Scientist: The target is FlgA, the flagellar basal body P-ring formation protein from Paracoccaceae: MLRSLLMFAALVGAPALAGEVTARRTIPAGTVIVAADLAVSDGDAAALSSRDAMLGLEARRSIYAGRPVVPVDLGPPTLVRRNDVVSIRFKGGGLEIQTEGRALDAGGAGERIRVLNIDSRQPVSARVTAPGLVEIRR

The starting design is a 72-residue minibinder: SELENFVQGILASSPKQFREMIKQMEEKVGEEDREDIEFLRKYVERPGDFPIEEVEEILKKLIRKLEEKLKQ

Predicted starting complex, target first:
């Protein structure tokens, strides 16, 4: 339930909706969010809790000043970018091997991305564990 | 499935890493699996000589066996 007033709350002095976190200034895609980026209404405990949960997350798209900041637009900081050369660690059945591949998707810690090796017929799914490192577990 | 994804990842590895995987498997399986290990050794040296689907099934079979041994 969003009203046209929400779009201009900071410009016309109207407060954000209860529980809502808004961008204090434009947040470009790829920005890791800090407290200075976010605005909440004074005394709004739900909005403060939501804001605190957003600190340290990365904006997955640009968010213009005054617009709501919502969880679907946020994710873990990017640790692997598209076309990065990555180390792929395979762990399962008491086996551990490591190889190189290329990331087909960008992703942050814990996210599943597709990776491709030279001899692969199709991409395989791997989980980002560190910068440039992904893991396939069994 | 996670097993299929794991097997596809192994098949995409370099010959060097595939040989390392074979060595690790051989250290952990029994004599009844010697034929399957030797099949994989032949595969890594001449991959075009083997149907990829057969290699996939042998890898799945051996990985399942290794997982069962770890539970015991």
């Amino acid at each position: 339930m969003l009203r046209s007033l929400l779009m201009f709350a900071a410009l016309v002095g109207a407060p954000a909706l209860a529980g809502e976190v808004t961008a204090r200034r434009t947040i470009p895609a790829g920005t890791v969010i800090v407290a200075a980026d976010l605005a909440v209404s004074d005394g709004d405990a739900a909005a403060l809790s939501s804001r605190d949960a957003m600190l340290g997350l990365e904006a997955r798209r640009s968010i213009y000043a005054g617009r709501p900041v919502v969880p679907v637009d946020l994710g873990p900081p990017t640790l692997v970018r598209r076309n990065d050369v990555v180390s792929i660690r395979f762990k399962g059945g008491g086996l551990e091997i490591q190889t190189e591949g290329r990331a087909l998707d960008a992703g942050g810690a814990g996210e599943r991305i597709r990776v491709l090796n030279i001899d692969s017929r199709q991409p395989v799914s791997a989980r980002v564990t560190a910068p440039g490192l992904v893991e396939i577990r069994r | 499935s996670e097993l299929e994804n794991f097997v596809q990842g192994i098949l995409a590895s370099s010959p060097k890493q595939f040989r390392e995987m074979i060595k690790q498997m051989e250290e952990k399986v029994g004599e009844e699996d010697r034929e399957d290990i030797e099949f994989l050794r032949k595969y890594v040296e001449r991959p075009g000589d083997f149907p990829i689907e057969e290699v996939e099934e042998i890898l799945k079979k051996l990985i399942r066996k290794l997982e069962e041994k770890l539970k015991q």

What is the site like?

Colleague: The target's strands carry hydrophobic Phe90, Leu95, Ile97 and Ile136, with loops at Gly93–Gly94, Asp119–Ser120 and Arg138. Binder helices 1, 2 and 4 face them. Residues numbered 90 and up are the target's; lower ones are the binder's. All structures and binding outcomes here are computed, not measured. Each trial is compared with the baseline, the best design so far.

Scientist: Phe6 in helix 1 rests against Phe90, Lys91, Gly92, Ile136 and Arg138, and Leu66 in helix 4 against Gly93 and Leu95. Is binding gained or reduced with F6A and L66Q?

Colleague: Sharply reduced, in the prediction, with no reliable placement of the binder. Losing a ring and making a leucine polar could each strip away hydrophobic contact.

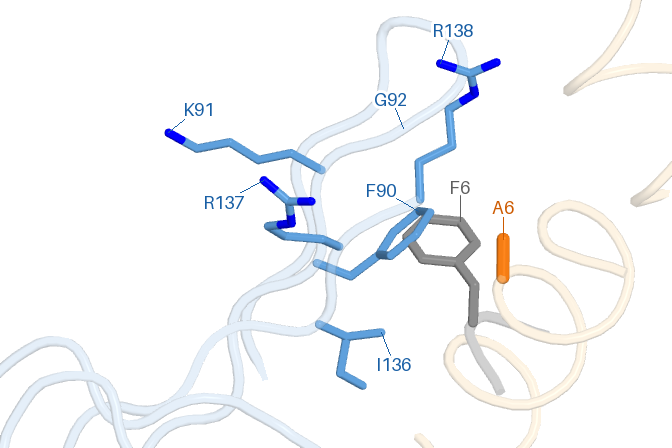
F6A near Phe90, Ile136 and Arg138, with the old side chain gray, the new one orange and target residues blue. Each close-up shows one of several predicted models, with close polar atoms joined by dashes; some don't hold up in repeat predictions, and the text doesn't count them.

Scientist: Glu2 in helix 1 grazes Arg138, and Gln24 in helix 2 hydrogen-bonds to Glu96's backbone. Are E2D and Q24K likely to hurt the interaction?

Colleague: Yes, it likely suffers, and the pose is uncertain. Lysine may replace that amide poorly, though the shorter acid could also contribute.

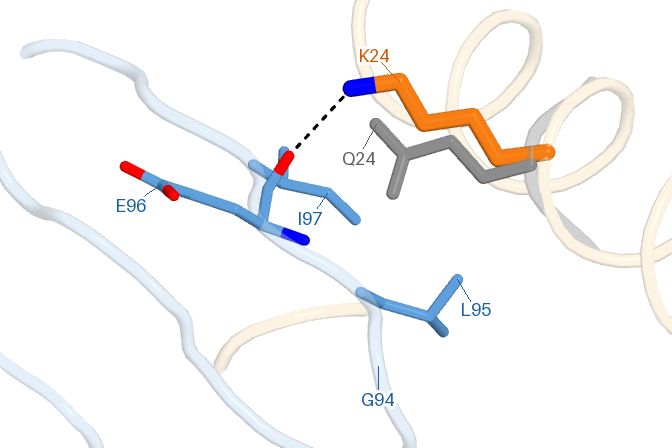
Q24K near Leu95, Glu96 and Ile97.

Scientist: Ala12 in helix 1 lies against Asn117, bonding through its backbone, and Met21 in helix 2 contacts Ile97. Do A12Q and M21W disrupt association?

Colleague: Yes, predicted association weakens, with no dependable pose. Both mutations add bulk, so either might crowd the interface.

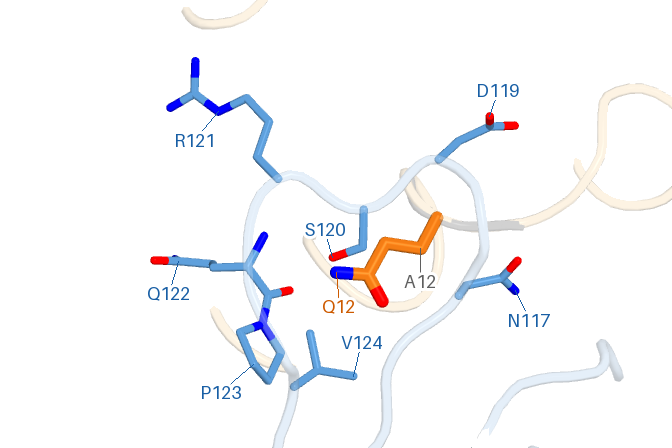
A12Q, laid onto the earlier pose, near Asn117, Ser120 and Gln122.

Scientist: Would F6L with E53A be a step backward? Phe6 has its contacts around Phe90, while Glu53 in helix 4 has no lasting ones.

Colleague: Yes, modelled binding worsens and the placement is doubtful. I suspect leucine covers less surface than the ring, but it isn't tested alone.

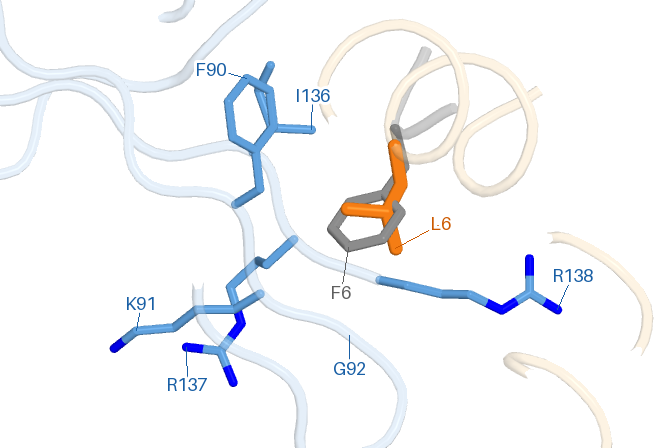
F6L near Phe90, Gly92 and Ile136.

Scientist: Ile63 in helix 4 only brushes Leu95 and Arg138. Does I63W gain or reduce binding?

Colleague: It reduces predicted binding and leaves the pose unresolved. The large indole may not fit, or may disturb the binder's own packing.

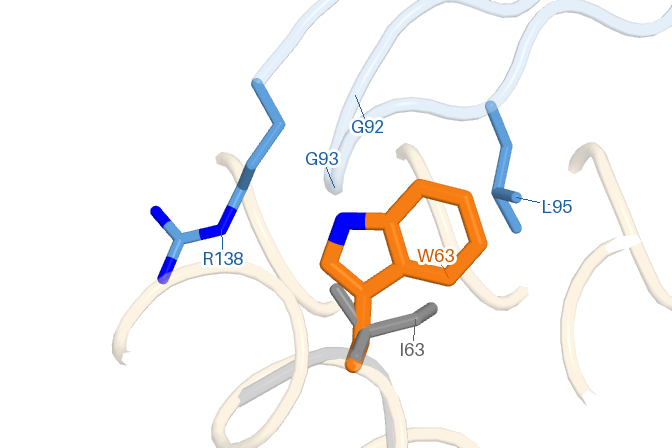
I63W near Gly92, Leu95 and Arg138.

Scientist: Are F6M and M21I, changing the contacts around Phe90 and at Ile97, likely to hurt?

Colleague: Yes, they probably do, and no trustworthy pose emerges. Flexible methionine may be a poor substitute for a flat ring, but the two effects can't be separated.

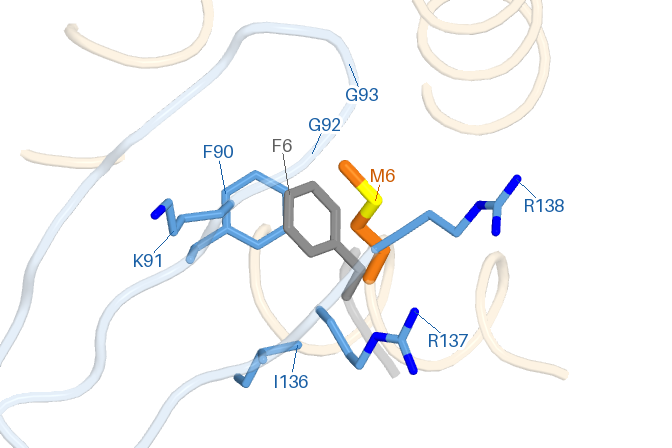
F6M near Phe90, Ile136 and Arg138.

Scientist: Glu67 in helix 4 lies against Arg138 and forms a salt bridge with it. Does E67Q disrupt association?

Colleague: Yes, according to the prediction, and the binder's position becomes unclear. Glutamine has nearly the same shape but no charge, which suggests that the charge matters.

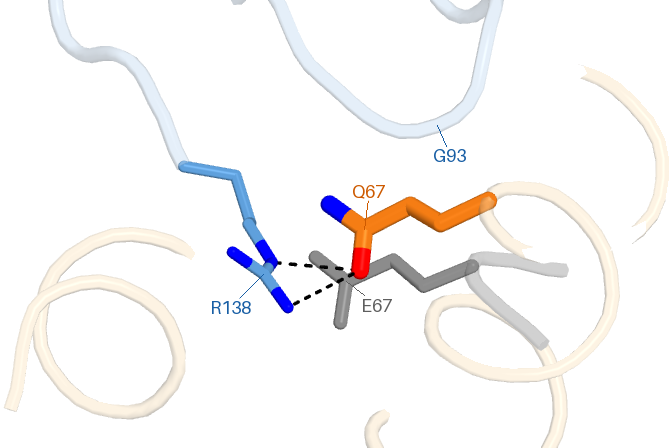
E67Q near Gly93 and Arg138.

Scientist: Would L66W, at the leucine touching Gly93 and Leu95, be a step backward?

Colleague: Yes, computed binding worsens, without a settled pose. Tryptophan is hydrophobic too, so size or shape is the likelier problem.

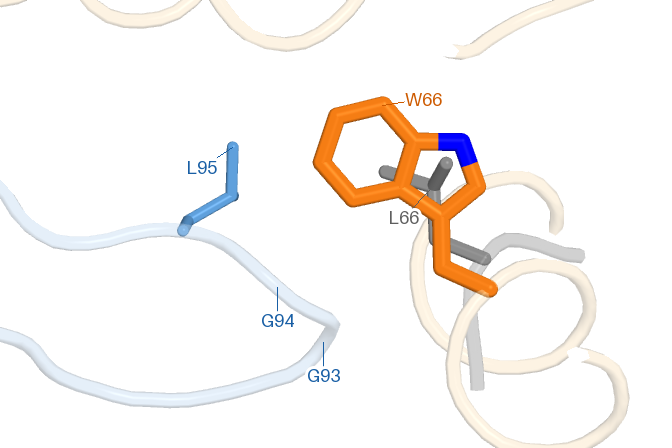
L66W near Gly93, Gly94 and Leu95.

Scientist: In helix 2, Lys16 makes no lasting target contact and Met21 touches Ile97. Is binding gained or reduced with K16R and M21I?

Colleague: Gained, by a large predicted margin, and this becomes the baseline. Arg16 just reaches Asp119, while Ile21 keeps the Ile97 contact. Ala12 adds a backbone bond to Ser120 and contact with Gln122, and Glu20 meets Ile97. Asn5 loses its packing against Ser125, and Gln17 its bond to Gln98's backbone. Arginine's reach toward an acid and isoleucine's more rigid shape could both help; neither is isolated.

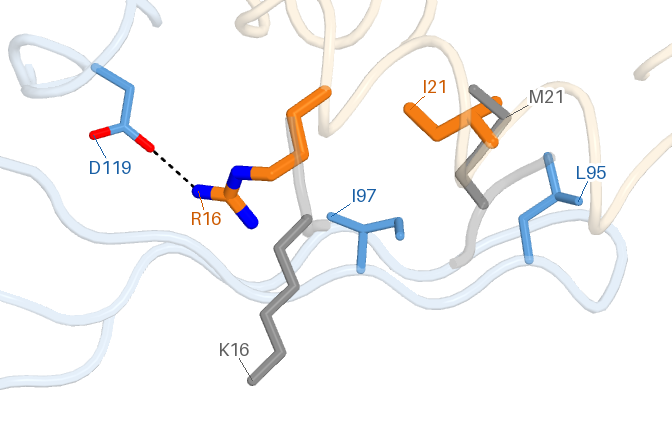
M21I and K16R near Leu95, Ile97 and Asp119.

Scientist: Gln17 in helix 2 now lies against Ile97 and Thr99, and Glu67 still pairs with Arg138. Are Q17N and E67L likely to hurt?

Colleague: Yes, the expected loss is severe, and the pose is unreliable. Leucine cannot form the salt bridge, and asparagine may fall short of the strand.

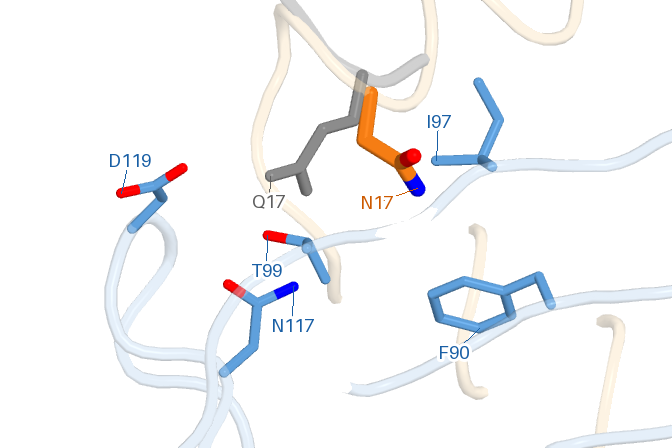
Q17N, laid onto the earlier pose, near Ile97, Thr99 and Asn117.

Scientist: Phe6 still spans Phe90 through Gly92, Ile136 and Arg138. Does F6W disrupt association?

Colleague: Yes, modelled association is weaker. Trp6 hydrogen-bonds to Lys91's backbone and touches Leu95, Ile136 and Arg138, but leaves Phe90 and Gly92. Ile10 picks up Phe90, Ile63 meets Gly92 and Lys28 reaches Leu95, while Ala12 loses Gln122. The new bond apparently doesn't make up for the altered fit.

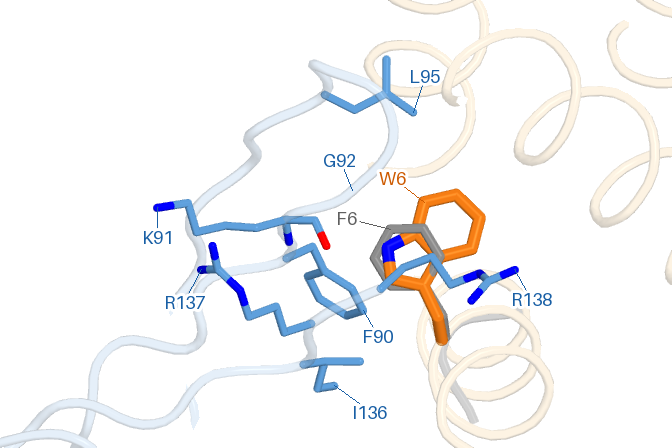
F6W near Phe90, Lys91, Leu95 and Ile136.

Scientist: In helix 1, Glu2 skims Arg112, Arg127, Arg137 and Arg138, and Gly9 skims Phe90, Val124 and Ile136. Would E2L with G9P be a step backward?

Colleague: Yes, a big one in the prediction, with no credible placement. Proline can break a helix, and leucine removes a negative charge near those arginines. Either could be responsible.

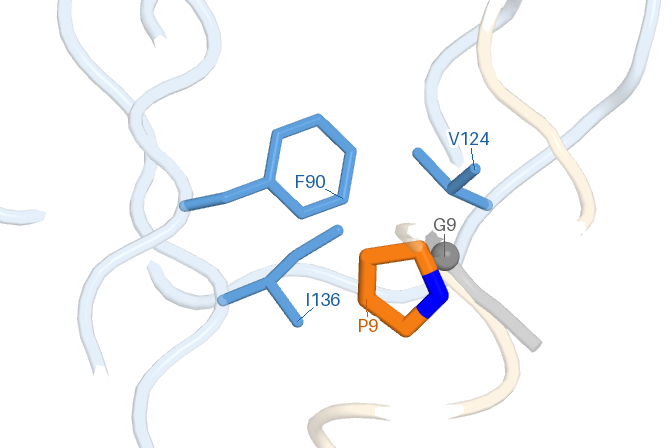
G9P, laid onto the earlier pose, near Phe90, Val124 and Ile136.

Scientist: In helix 2, Glu20 contacts Ile97 and Lys28 contacts Gly94. Do E20V and K28Q gain or reduce binding?

Colleague: They reduce computed binding. Both contacts survive, Gln28 bonds to Gly94's backbone, Phe6 reaches Leu95 and Gln24 meets Ile97. However, Leu66 loses Leu95 and Leu70 loses Gly93, so loosening helix 4 may outweigh those additions.

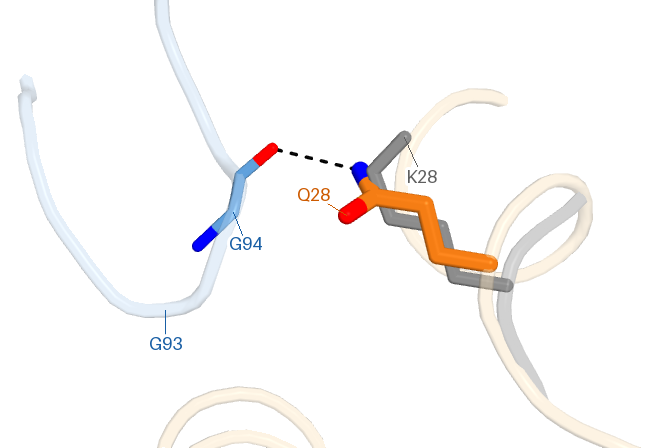
K28Q near Gly93 and Gly94.

Scientist: Asn5 in helix 1 hydrogen-bonds to Ser125's backbone. Is N5Q likely to hurt?

Colleague: Yes, it is predicted to hurt greatly. Gln5 holds no lasting target contact. The amide is the same, so the extra methylene probably puts it out of position.

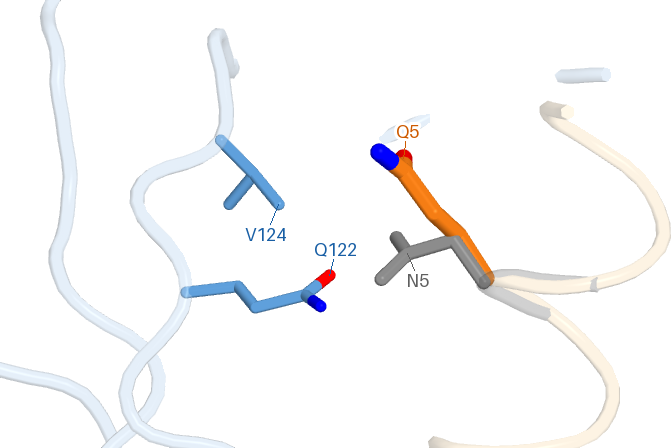
N5Q near Gln122 and Val124, with the old binder laid onto the new pose.

Scientist: Ser13, in the loop after helix 1, lightly touches Asn117 and Ser120, while Gln17 rests on Ile97 and Thr99. Do S13M and Q17L disrupt association?

Colleague: Yes, predicted association declines. Met13 reaches Phe90 and Ile97, and Leu17 keeps glutamine's packing partners, so these contacts don't explain the decline.

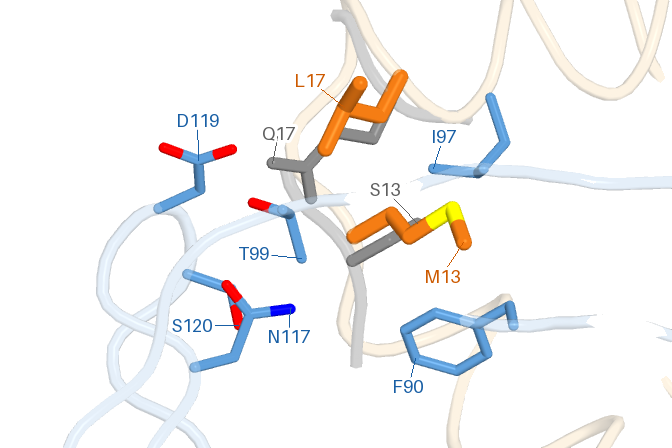
Q17L and S13M near Phe90, Ile97, Thr99 and Asn117.

Scientist: Arg64 in helix 4 has no persistent target contact. Would R64T be a step backward?

Colleague: No, more like standing still in the prediction, so the baseline stays. Thr64 also stays clear of the target, which may explain the tolerance, although Ala12 loses its backbone bond to Asn117.

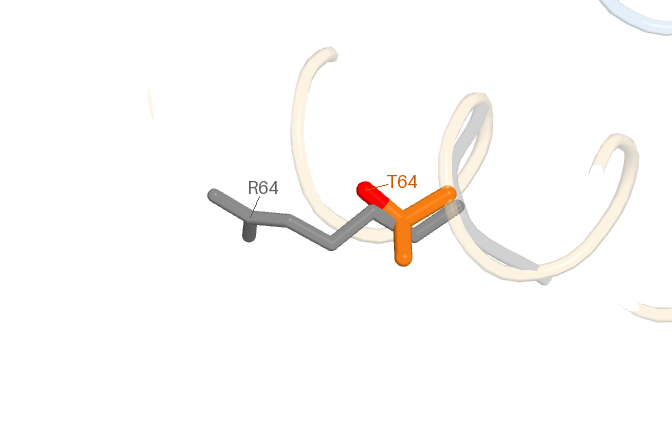
R64T, with no target residue close enough to draw.

Scientist: Met25 in helix 2 contacts Leu95, and Leu70 in helix 4 contacts Gly93. Is binding gained or reduced with M25E and L70Q?

Colleague: Heavily reduced, as modelled, and the pose is in doubt. Both put polar groups where hydrophobic side chains meet the target, and burying either could be costly.

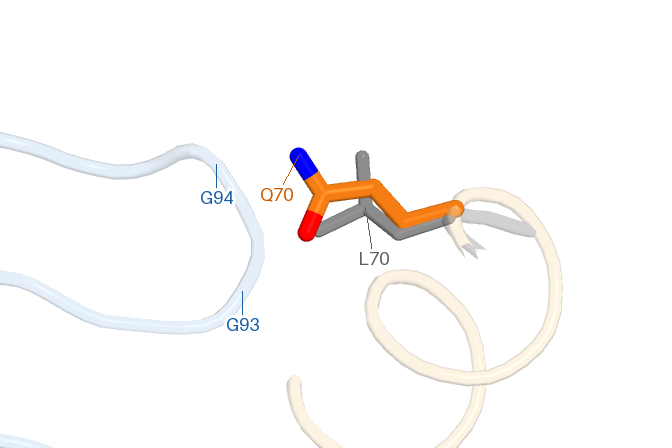
L70Q, laid onto the earlier pose, near Gly93 and Gly94.

Scientist: Glu2 borders the target's arginines, and Ser13 brushes Asn117 and Ser120. Are E2I and S13G likely to hurt?

Colleague: Yes, the interaction likely weakens. Ile2 has no stable contact, and Gly13 only grazes Ser120. The binder shifts: Leu3 and Glu4 meet Phe90, and Glu4 also Ile136, while the Leu3–Arg138, Asn5–Ser125 and Phe6–Phe90 contacts disappear. Lost charge or a floppier loop might let helix 1 slide.

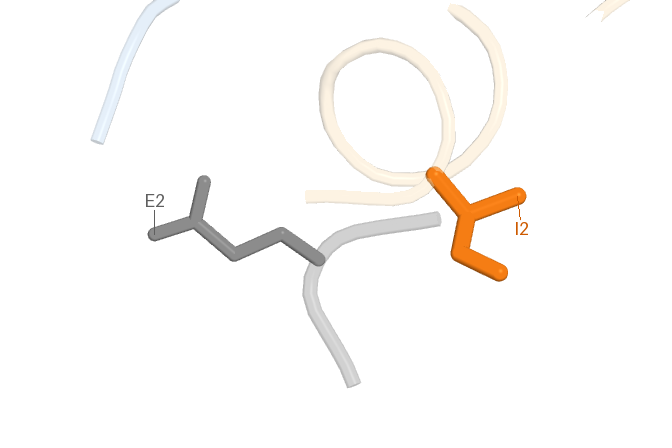
E2I, with the old binder laid onto the new pose and no target residue close enough to draw.

Scientist: Does S13M alone, replacing that serine beside Asn117 and Ser120, disrupt association?

Colleague: No, association is promoted in the prediction, giving a new baseline. Met13 settles against Phe90 and Ile97, probably covering hydrophobic surface that serine cannot reach, though Ala12 loses its bond to Asn117. This also points to Q17L as the liability in the earlier pair, perhaps because leucine lacks glutamine's hydrogen-bonding amide.

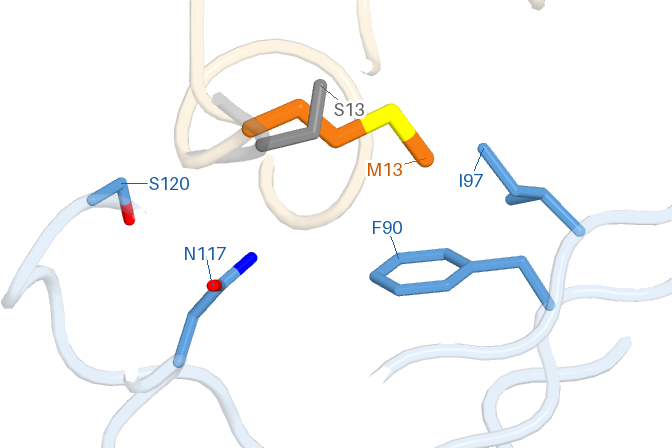
S13M near Phe90, Ile97, Asn117 and Ser120.

Scientist: Which design comes out best overall?

Colleague: The one carrying S13M, K16R and M21I, predicted to bind far better than the start, with a confidently modelled interface: SELENFVQGILAMSPRQFREIIKQMEEKVGEEDREDIEFLRKYVERPGDFPIEEVEEILKKLIRKLEEKLKQ

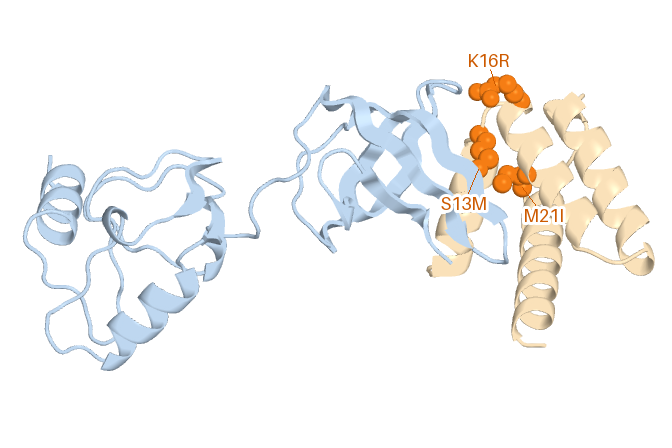
The final complex, with the target pale blue, the binder pale orange and side chains that differ from the start as orange spheres.

Scientist: What does this target want from a binder?

Colleague: The predictions favor closely fitted hydrophobic side chains: Phe6 against Phe90 and Ile136, Met13 across Phe90 and Ile97, Ile21 and Met25 at Leu95, and Leu66 and Leu70 by Gly93.

Around these, they favor polar groups of suitable length and charge. In the final model, Asn5 bonds to Ser125's backbone, Gln24 to Glu96's backbone, and Gln17 to Thr99, Asn117 and Asp119. Salt bridges join Glu67 to Arg138, Glu2 to Arg127, and Arg16 to Asp119.

Single mutations argue against tryptophan at 6, 63 or 66, lengthening Asn5, neutralizing Glu67, and leucine at 17. With less certainty, since these changes come in pairs, the predictions also disfavor shrinking Phe6, removing Glu2's charge, proline at 9, and polar replacements at 25, 66 or 70.